Side-chain changes in a minibinder against a bacterial precorrin methylase

The starting design was a 94-residue, three-helix minibinder that lay with its first two helices against a bacterial precorrin methylase, whose sequence here may represent a single domain. All structures and binding outcomes were predicted by a computer model, and none was measured.

Target sequence: MIVEFGMGTSLRRGDYTEAAARAVRAALWRNSINLAEYMGVEKGDMRIEVRIACAKPEAVDVAELAGIFPYGQITFAVEKGGLDVERPEGVGKPMVMAQAALIVSLEVLQ

Starting design: HREAIEAAANLLTSLFKYLMLRFRSYMDQLEEVSDDIEDQDADIVDEHANDMNDVFASFLQYDPGNADKYAKSMKKLAAEGDKKMKELAEKIKQ

Predicted complex (target, then binder):
Amino acid sequence: MIVEFGMGTSLRRGDYTEAAARAVRAALWRNSINLAEYMGVEKGDMRIEVRIACAKPEAVDVAELAGIFPYGQITFAVEKGGLDVERPEGVGKPMVMAQAALIVSLEVLQ
Amino acid sequence: HREAIEAAANLLTSLFKYLMLRFRSYMDQLEEVSDDIEDQDADIVDEHANDMNDVFASFLQYDPGNADKYAKSMKKLAAEGDKKMKELAEKIKQ
């Protein structure tokens, strides 16, 4: 089991799905999930639990996030967390930060 | 391991909050910018946030005698990010 982390932002658009998507992509690409290739296991047998934390979890479009993953068995949980930072002088949409944790495991069907 | 992951996530959130607040002080009050500018700004912020995340991942192999080293690394990364955000903020004023 491997745990990978990523962080993503939406600075002006107040877009929680965008922030979450950036966080997921960071976790995938900065840490290179090559375990299946290294272990000689088919990538379709990888299980990835995606945990998203942001200030407004109900605003995240999970279906859009699913499109990020080219392979594997993917599950999502979006939870309260992350960080919203008010714009200067408190006007406009907040700067949104989301965190993603990818919990990667291999499961043999039997 | 769960407790260590949660503690490290809290530290990372606090350090990221610090970065965002400093970026806020350099960001002009531009209400509407092009998608390209928004994406460029977010790429810079995300790069530094995830660089901090890489230092944070080394805390999972934490040696108690190296706390000062990790604090220095985080301060250095924050200062580099702040410099880049300030340069970007000046470019946006153009």
């Amino acid at each position: 089991m491997i745990v990978e982390f990523g962080m993503g932002t939406s600075l002006r658009r107040g877009d929680y799905t965008e922030a979450a998507a950036r966080a997921v992509r960071a976790a995938l690409w900065r840490n290179s999930i090559n375990l299946a290739e290294y272990m000689g296991v088919e990538k379709g047998d990888m299980r990835i639990e995606v945990r998203i934390a942001c200030a407004k979890p109900e605003a995240v479009d999970v279906a859009e996030l699913a499109g990020i993953f080219p392979y594997g068995q993917i599950t999502f949980a979006v939870e309260k967390g992350g960080l919203d930072v008010e714009r200067p002088e408190g006007v406009g949409k907040p700067m949104v930060m989301a965190q993603a944790a990818l919990i990667v495991s291999l499961e043999v069907l039997q | 391991h769960r407790e260590a992951i949660e503690a490290a996530a809290n530290l990372l959130t606090s350090l990221f909050k610090y970065l965002m607040l400093r970026f806020r002080s350099y960001m002009d009050q531009l209400e509407e910018v092009s998608d390209d500018i928004e994406d460029q700004d977010a790429d810079i912020v995300d790069e530094h946030a995830n660089d901090m995340n890489d230092v944070f991942a080394s805390f999972l192999q934490y040696d108690p005698g190296n706390a000062d080293k990790y604090a220095k690394s985080m301060k250095k990364l924050a200062a580099e990010g702040d410099k880049k955000m300030k340069e970007l903020a000046e470019k946006i004023k153009q």

Helix 1 covered a largely hydrophobic surface made of target strand residues M7 and M97 and loop residues L11, L83, V85 and M95. Helix 2 followed the target strand from F5 to T9, hydrogen bonding to its backbone, and presented acidic side chains to target R12, R13, R22 and R30. Each mutant was made from, and compared with, the best design up to that point, called the template. Below, residues belong to the binder unless assigned to the target.

1. F23->Y + D51->Y was predicted to impair binding. In the template, F23 on helix 1 rested against target L11 and M95, and D51 on helix 2 formed a salt bridge with target R30. The mutant could not be placed reliably, so its contacts were unknown. Loss of the charge pair was a plausible cost, but neither change was tested alone.

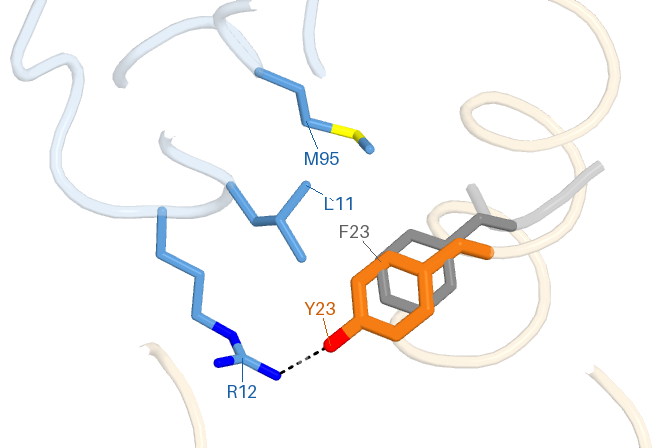
F23->Y beside target L11, R12 and M95, with the old side chain in gray, the new one in orange and target residues in blue. Throughout, dashed lines are the polar contacts of just the one model drawn; the text goes by what most predictions agree on, which may be fewer bonds.

2. F23->N + E47->V + D51->L + N53->H was less likely to bind, by the model. It gave up the aromatic packing of F23, the charge of D51 and the N53 amide, at a position that had hydrogen bonded to the backbone of target F5. E47 had only grazed target R30. No dependable binding arrangement emerged to show which loss mattered.

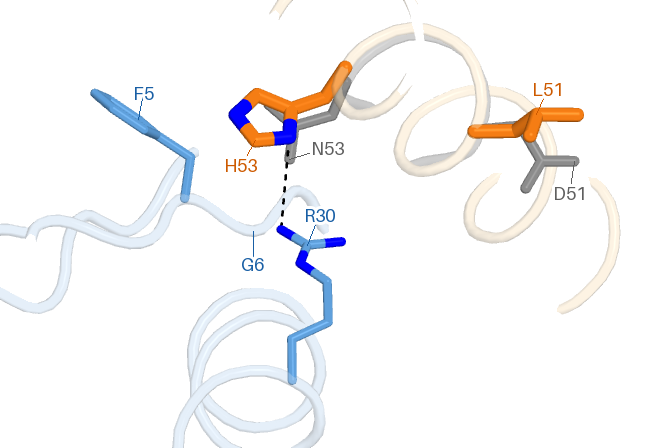
N53->H + D51->L, with target F5, G6 and R30.

3. With D46->S + D51->E, predicted binding was weaker. D46 on helix 2 had sat against target G8, hydrogen bonded to the backbone and side chain of target T9, and paired with target R22. The mutant's placement was uncertain. Serine could not supply that salt bridge, although the longer acid at position 51 may also have contributed.

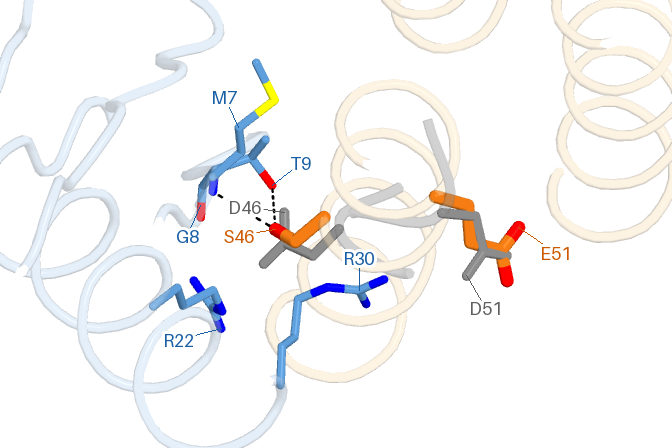
D46->S + D51->E, with target M7, G8, T9, R22 and R30.

4. F16->V + D41->F + K84->A + Q94->N was expected to be a much stronger binder and became the template. V16 on helix 1 kept the packing against target M7 and M97, while K17 and L21 newly reached target V85. F41 lost the aspartate's salt bridge to target R12, and positions 84 and 94 had no lasting target contact before or after. M27 and V33 also left target R12, and D35 left target R13. A smaller residue at 16 may have let helix 1 settle closer, but its effect was not isolated.

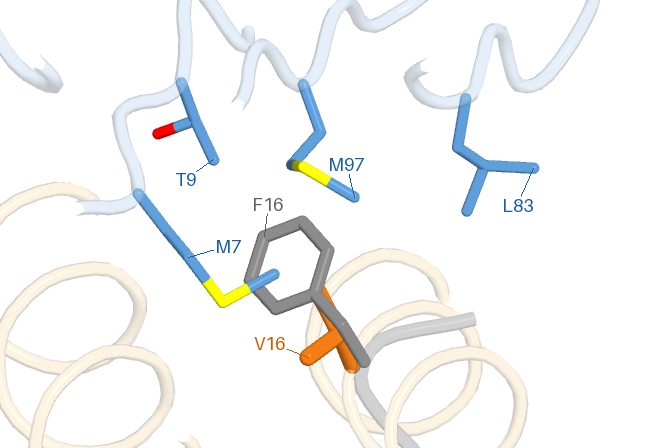
F16->V among target M7, T9, L83 and M97.

5. K17->V weakened predicted binding. Lysine and valine at this helix 1 position both lay against target L83 and V85, so the contacts did not explain the result. Valine's lower preference for helices was one possible cause.

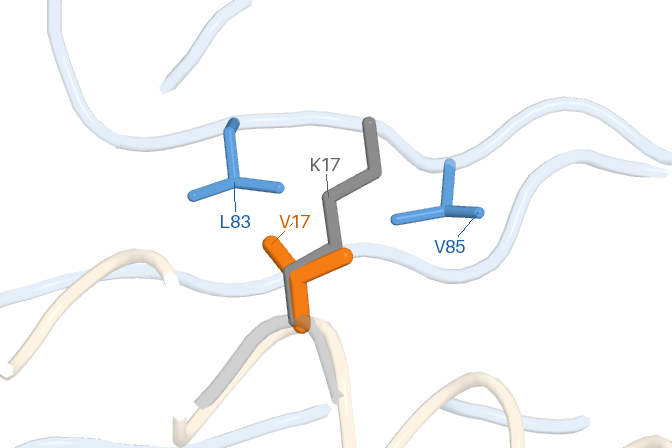
K17->V beside target L83 and V85.

6. The M20->F mutant was less likely to bind, by the model. Methionine on helix 1 had nestled among target L11, V85, M95 and M97, and phenylalanine additionally reached target T9, L83 and V96. However, K17 and L21 lost target V85, and V45 lost target L11. The rigid ring seemed to gain its contacts at the expense of the surrounding packing.

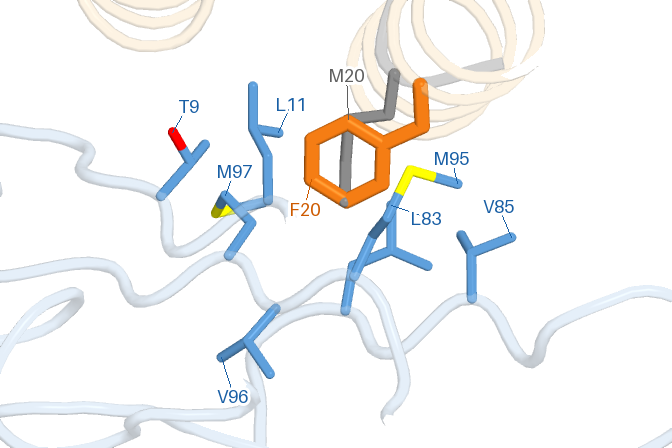
M20->F among target T9, L11, L83, V85, M95, V96 and M97.

7. For R24->A + N53->Y, predicted binding was weaker. Alanine on helix 1 still touched target P88 and M95, but lacked arginine's contact with target R87 and its hydrogen bonds to the backbone of target V85 and E86. Y53 kept target M7 and added target F5, while K17 lost target L83. Either change could have been responsible.

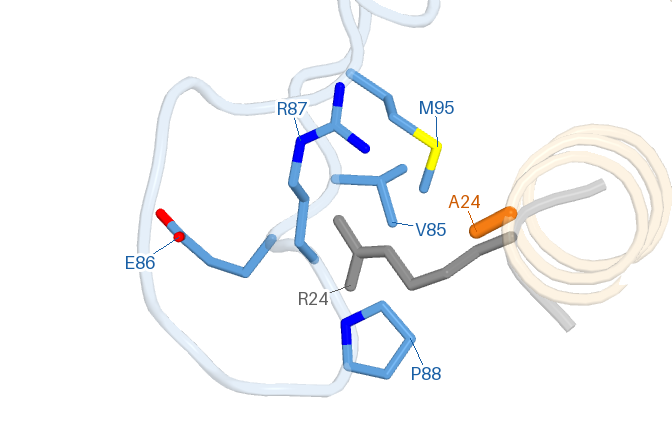
R24->A beside target V85, E86, R87, P88 and M95.

8. A57->I was predicted to improve binding and was carried forward. Alanine on helix 2 had made no persistent contact, whereas isoleucine reached target F5. Covering this aromatic strand residue with a larger hydrophobic side chain probably outweighed the loss of the hydrogen bond from R24 to the backbone of target E86.

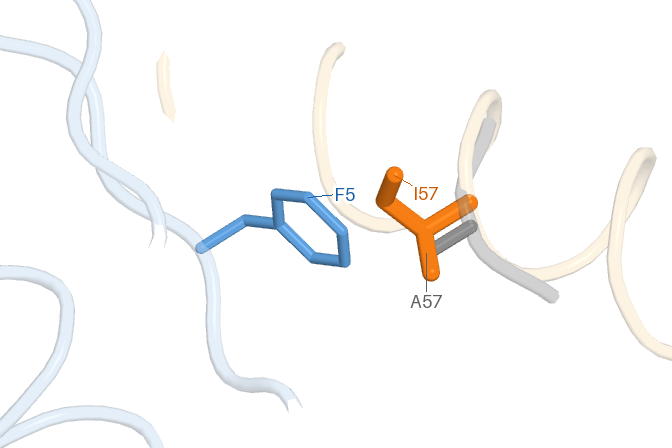
A57->I beside target F5.

9. R24->N left predicted binding about the same, and the template was retained. Arginine had lain close to the like charge of target R87, to which asparagine instead hydrogen bonded. That benefit may have been offset by lost packing, since position 24 left target P88 and K17 left target L83.

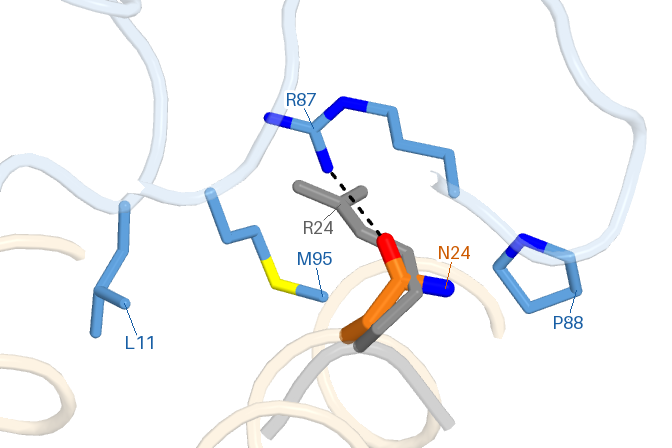
R24->N, with target L11, R87, P88 and M95.

10. A79->K was about as likely to bind as the template, by the model, and was not kept. Neither residue at this helix 3 position engaged the target, consistent with the lack of effect.

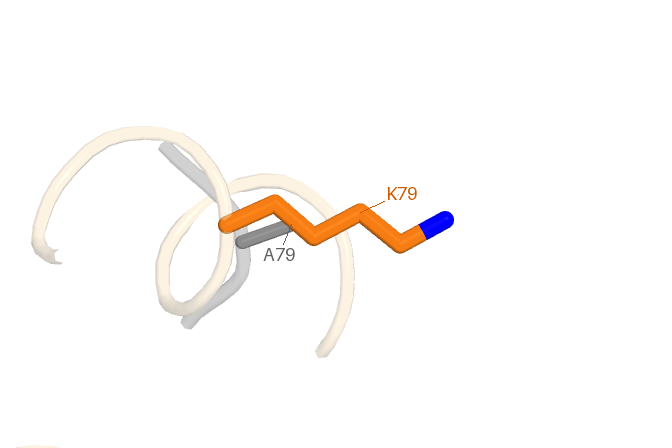
A79->K, with no target residue near enough to be drawn.

11. D43->E + D46->P was expected to be a weaker binder. Both helix 2 aspartates had formed salt bridges with target R22, and neither replacement did so. P46 still touched target T9 but made no hydrogen bonds to it. The loss of this polar network was a likely cause, and proline may also have distorted the helix.

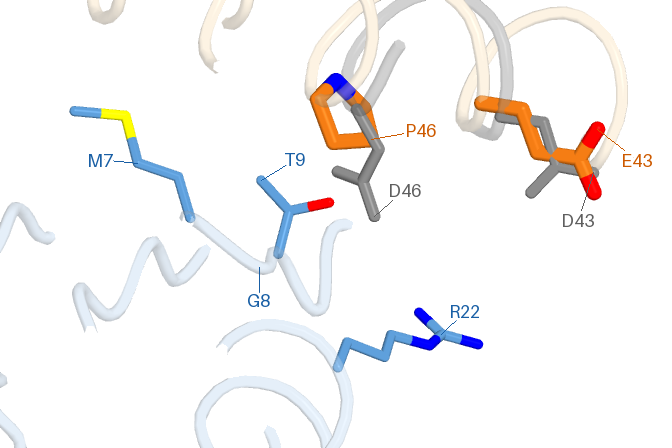
D43->E + D46->P, with target M7, G8, T9 and R22.

12. A42->F was predicted to impair binding severely. Alanine on helix 2 had only brushed target L11 and R22, and the mutant had no reliable position on the target. The light contact of alanine probably marked a tight space that could not accommodate a ring.

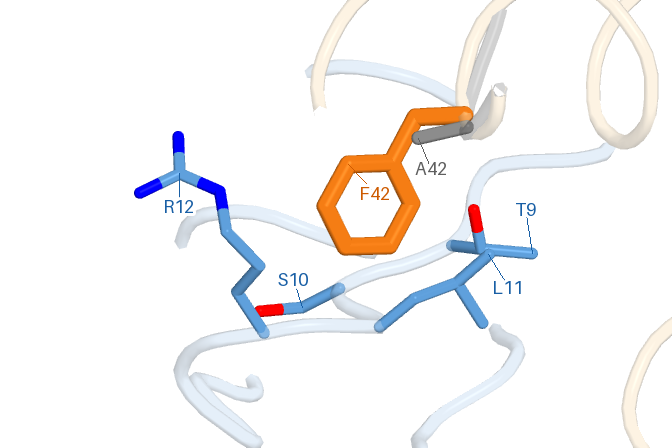
A42->F laid onto the template's pose, with target T9, S10, L11 and R12.

13. With K17->M + R24->E + V45->T + A49->W, predicted binding was much weaker. E24 formed salt bridges with target R12 and R87, and M17 preserved the packing against target L83 and V85. However, T45 only skimmed target L11, against which valine had rested, and W49 engaged target M7 as faintly as alanine had. M20 also lost target L11, and L21 lost target V85. The new charge pairs apparently could not compensate for poorer hydrophobic packing, though no single change could be blamed.

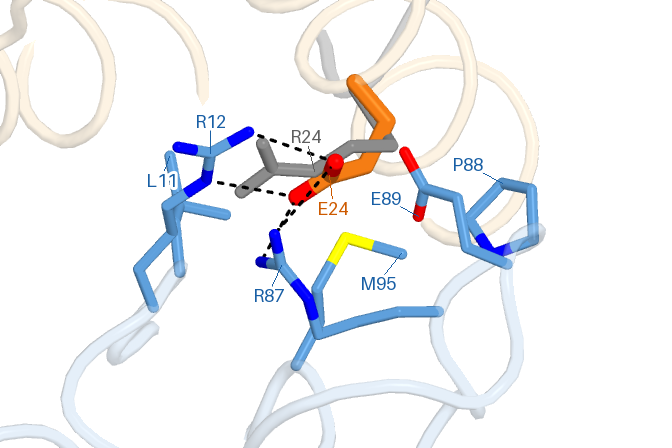
R24->E among target L11, R12, R87, P88, E89 and M95.

14. L21->M + A42->G + N50->S + I57->R was far less likely to bind, by the model. M21 loosened the contact with target V85, and G42, like alanine, made only glancing contact. S50 retained the hydrogen bond to the backbone of target M7 but no longer packed against that residue. R57 stayed on target F5 and added a salt bridge to target E4. Thinner packing and a helix made more flexible by glycine may together have accounted for the decline.

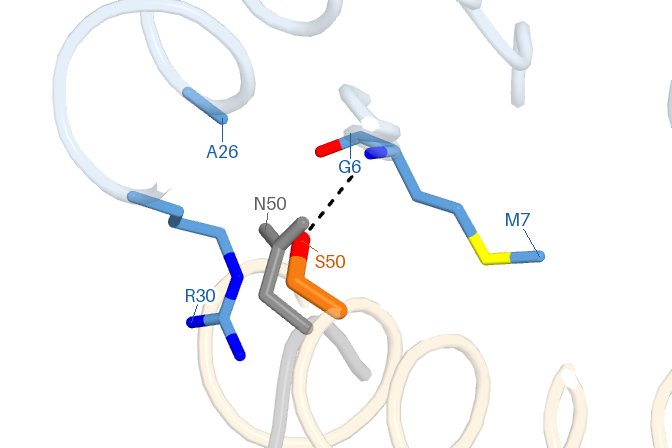
N50->S, with target G6, M7, A26 and R30.

15. After V45->L, predicted binding was essentially unchanged, and the template stood. Both side chains met target L11 from helix 2. Elsewhere contacts were traded: F23 gained target R12, M20 lost target L11, and D35 switched from target R12 to R13. Either aliphatic residue appeared adequate here.

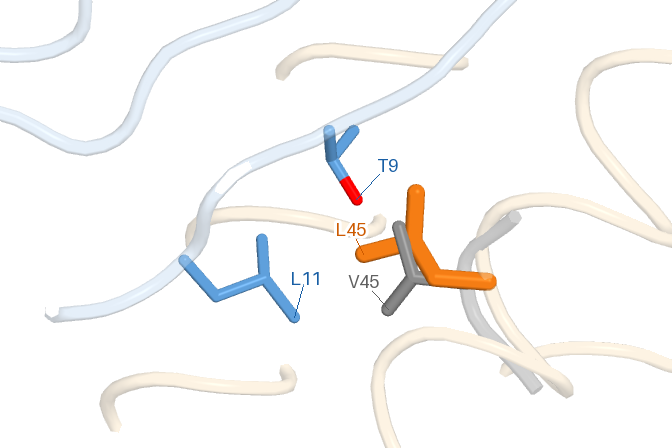
V45->L beside target T9 and L11.

16. F23->W + R24->N was expected to be a stronger binder and became the template. Tryptophan kept the contacts with target L11 and M95 and extended to target R12. N24 hydrogen bonded to target R87, L21 gained target P88, and K17 lost target L83. Because R24->N alone had been neutral on the same template, the gain probably came from the larger ring, by itself or in concert with N24.

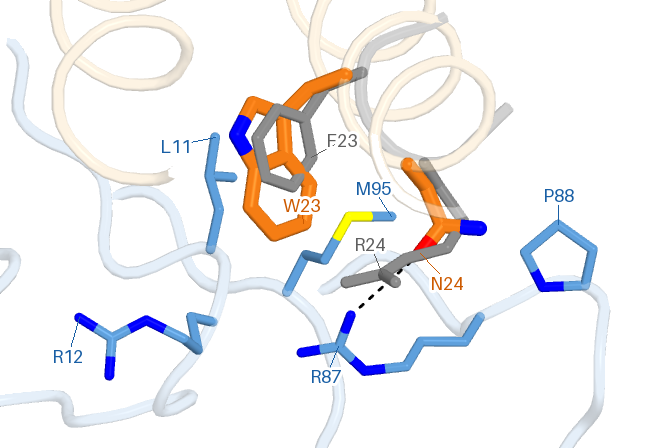
F23->W + R24->N, with target L11, R12, R87, P88 and M95.

17. L12->Y + E38->Y + V45->P + I57->M made predicted binding far weaker. Y12 on helix 1 and P45 on helix 2 kept only marginal contact with target M7 and L11, respectively. Y38 hydrogen bonded to the backbone of target L11 and R12 but gave up glutamate's salt bridge to the latter, while M57 still lay on target F5. Lost charge, looser packing and a proline within the helix were all plausible contributors.

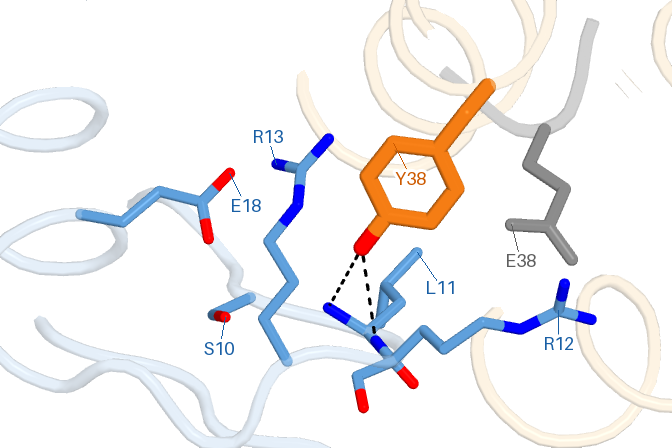
E38->Y, with target S10, L11, R12, R13 and E18.

18. V16->L + M20->R + W23->A + A84->K was more likely to bind, by the model, and was adopted. L16 reached target M7 as well as M97. R20 retained much of methionine's packing and added hydrogen bonds to the backbone of target L83 and M95, suggesting that its flexible stem suited the hydrophobic surface while its tip satisfied loop carbonyls. A23 surrendered most of tryptophan's contacts, and N24 now hydrogen bonded to target R12. K84 restored the starting residue, away from the interface. Some packing elsewhere was lost, including that of L12 on target M7, and the gain could not be assigned to any one change.

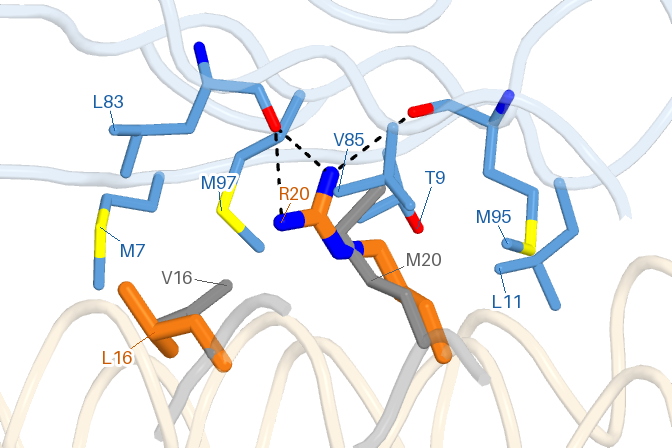
V16->L + M20->R among target M7, T9, L11, L83, V85, M95 and M97.

Mutant 18 was the best design overall, with a confidently modelled interface and far stronger predicted binding than the start. It differed from the start by F16->L + M20->R + F23->A + R24->N + D41->F + A57->I + Q94->N.

Final design: HREAIEAAANLLTSLLKYLRLRANSYMDQLEEVSDDIEDQFADIVDEHANDMNDVFISFLQYDPGNADKYAKSMKKLAAEGDKKMKELAEKIKN

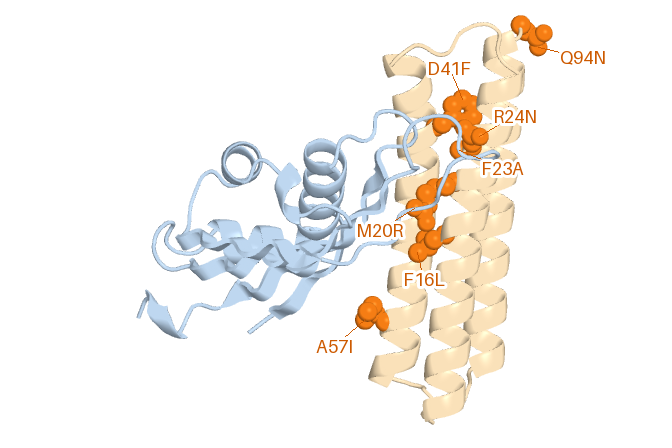
The whole final complex, with the target in pale blue, the binder in pale orange and side chains that differ from the start as orange spheres.

On helix 1, the predictions favored aliphatic residues at 16 and 21 against the target's methionines and neighbouring loop, and lysine over valine at 17. Position 20 suited a long, flexible side chain, with arginine able to both pack and hydrogen bond to the target backbone. Asparagine served at 24, near the target's loop arginines. Position 23 appeared to depend on its neighbours: tryptophan was favored alongside M20, yet alanine sufficed alongside L16 and R20.

On helix 2, the favored designs kept acids at 35, 38, 39, 43, 46, 51 and 54 facing the target's arginines, with D46 and N50 hydrogen bonded to the target strand. They had a small alanine at 42, an aliphatic residue at 45 and isoleucine at 57 against target F5. The predictions argued most directly against phenylalanine at 20 or 42. Less directly, since those changes came in combinations, they disfavored replacing D46 or D51 and placing proline in helix 2.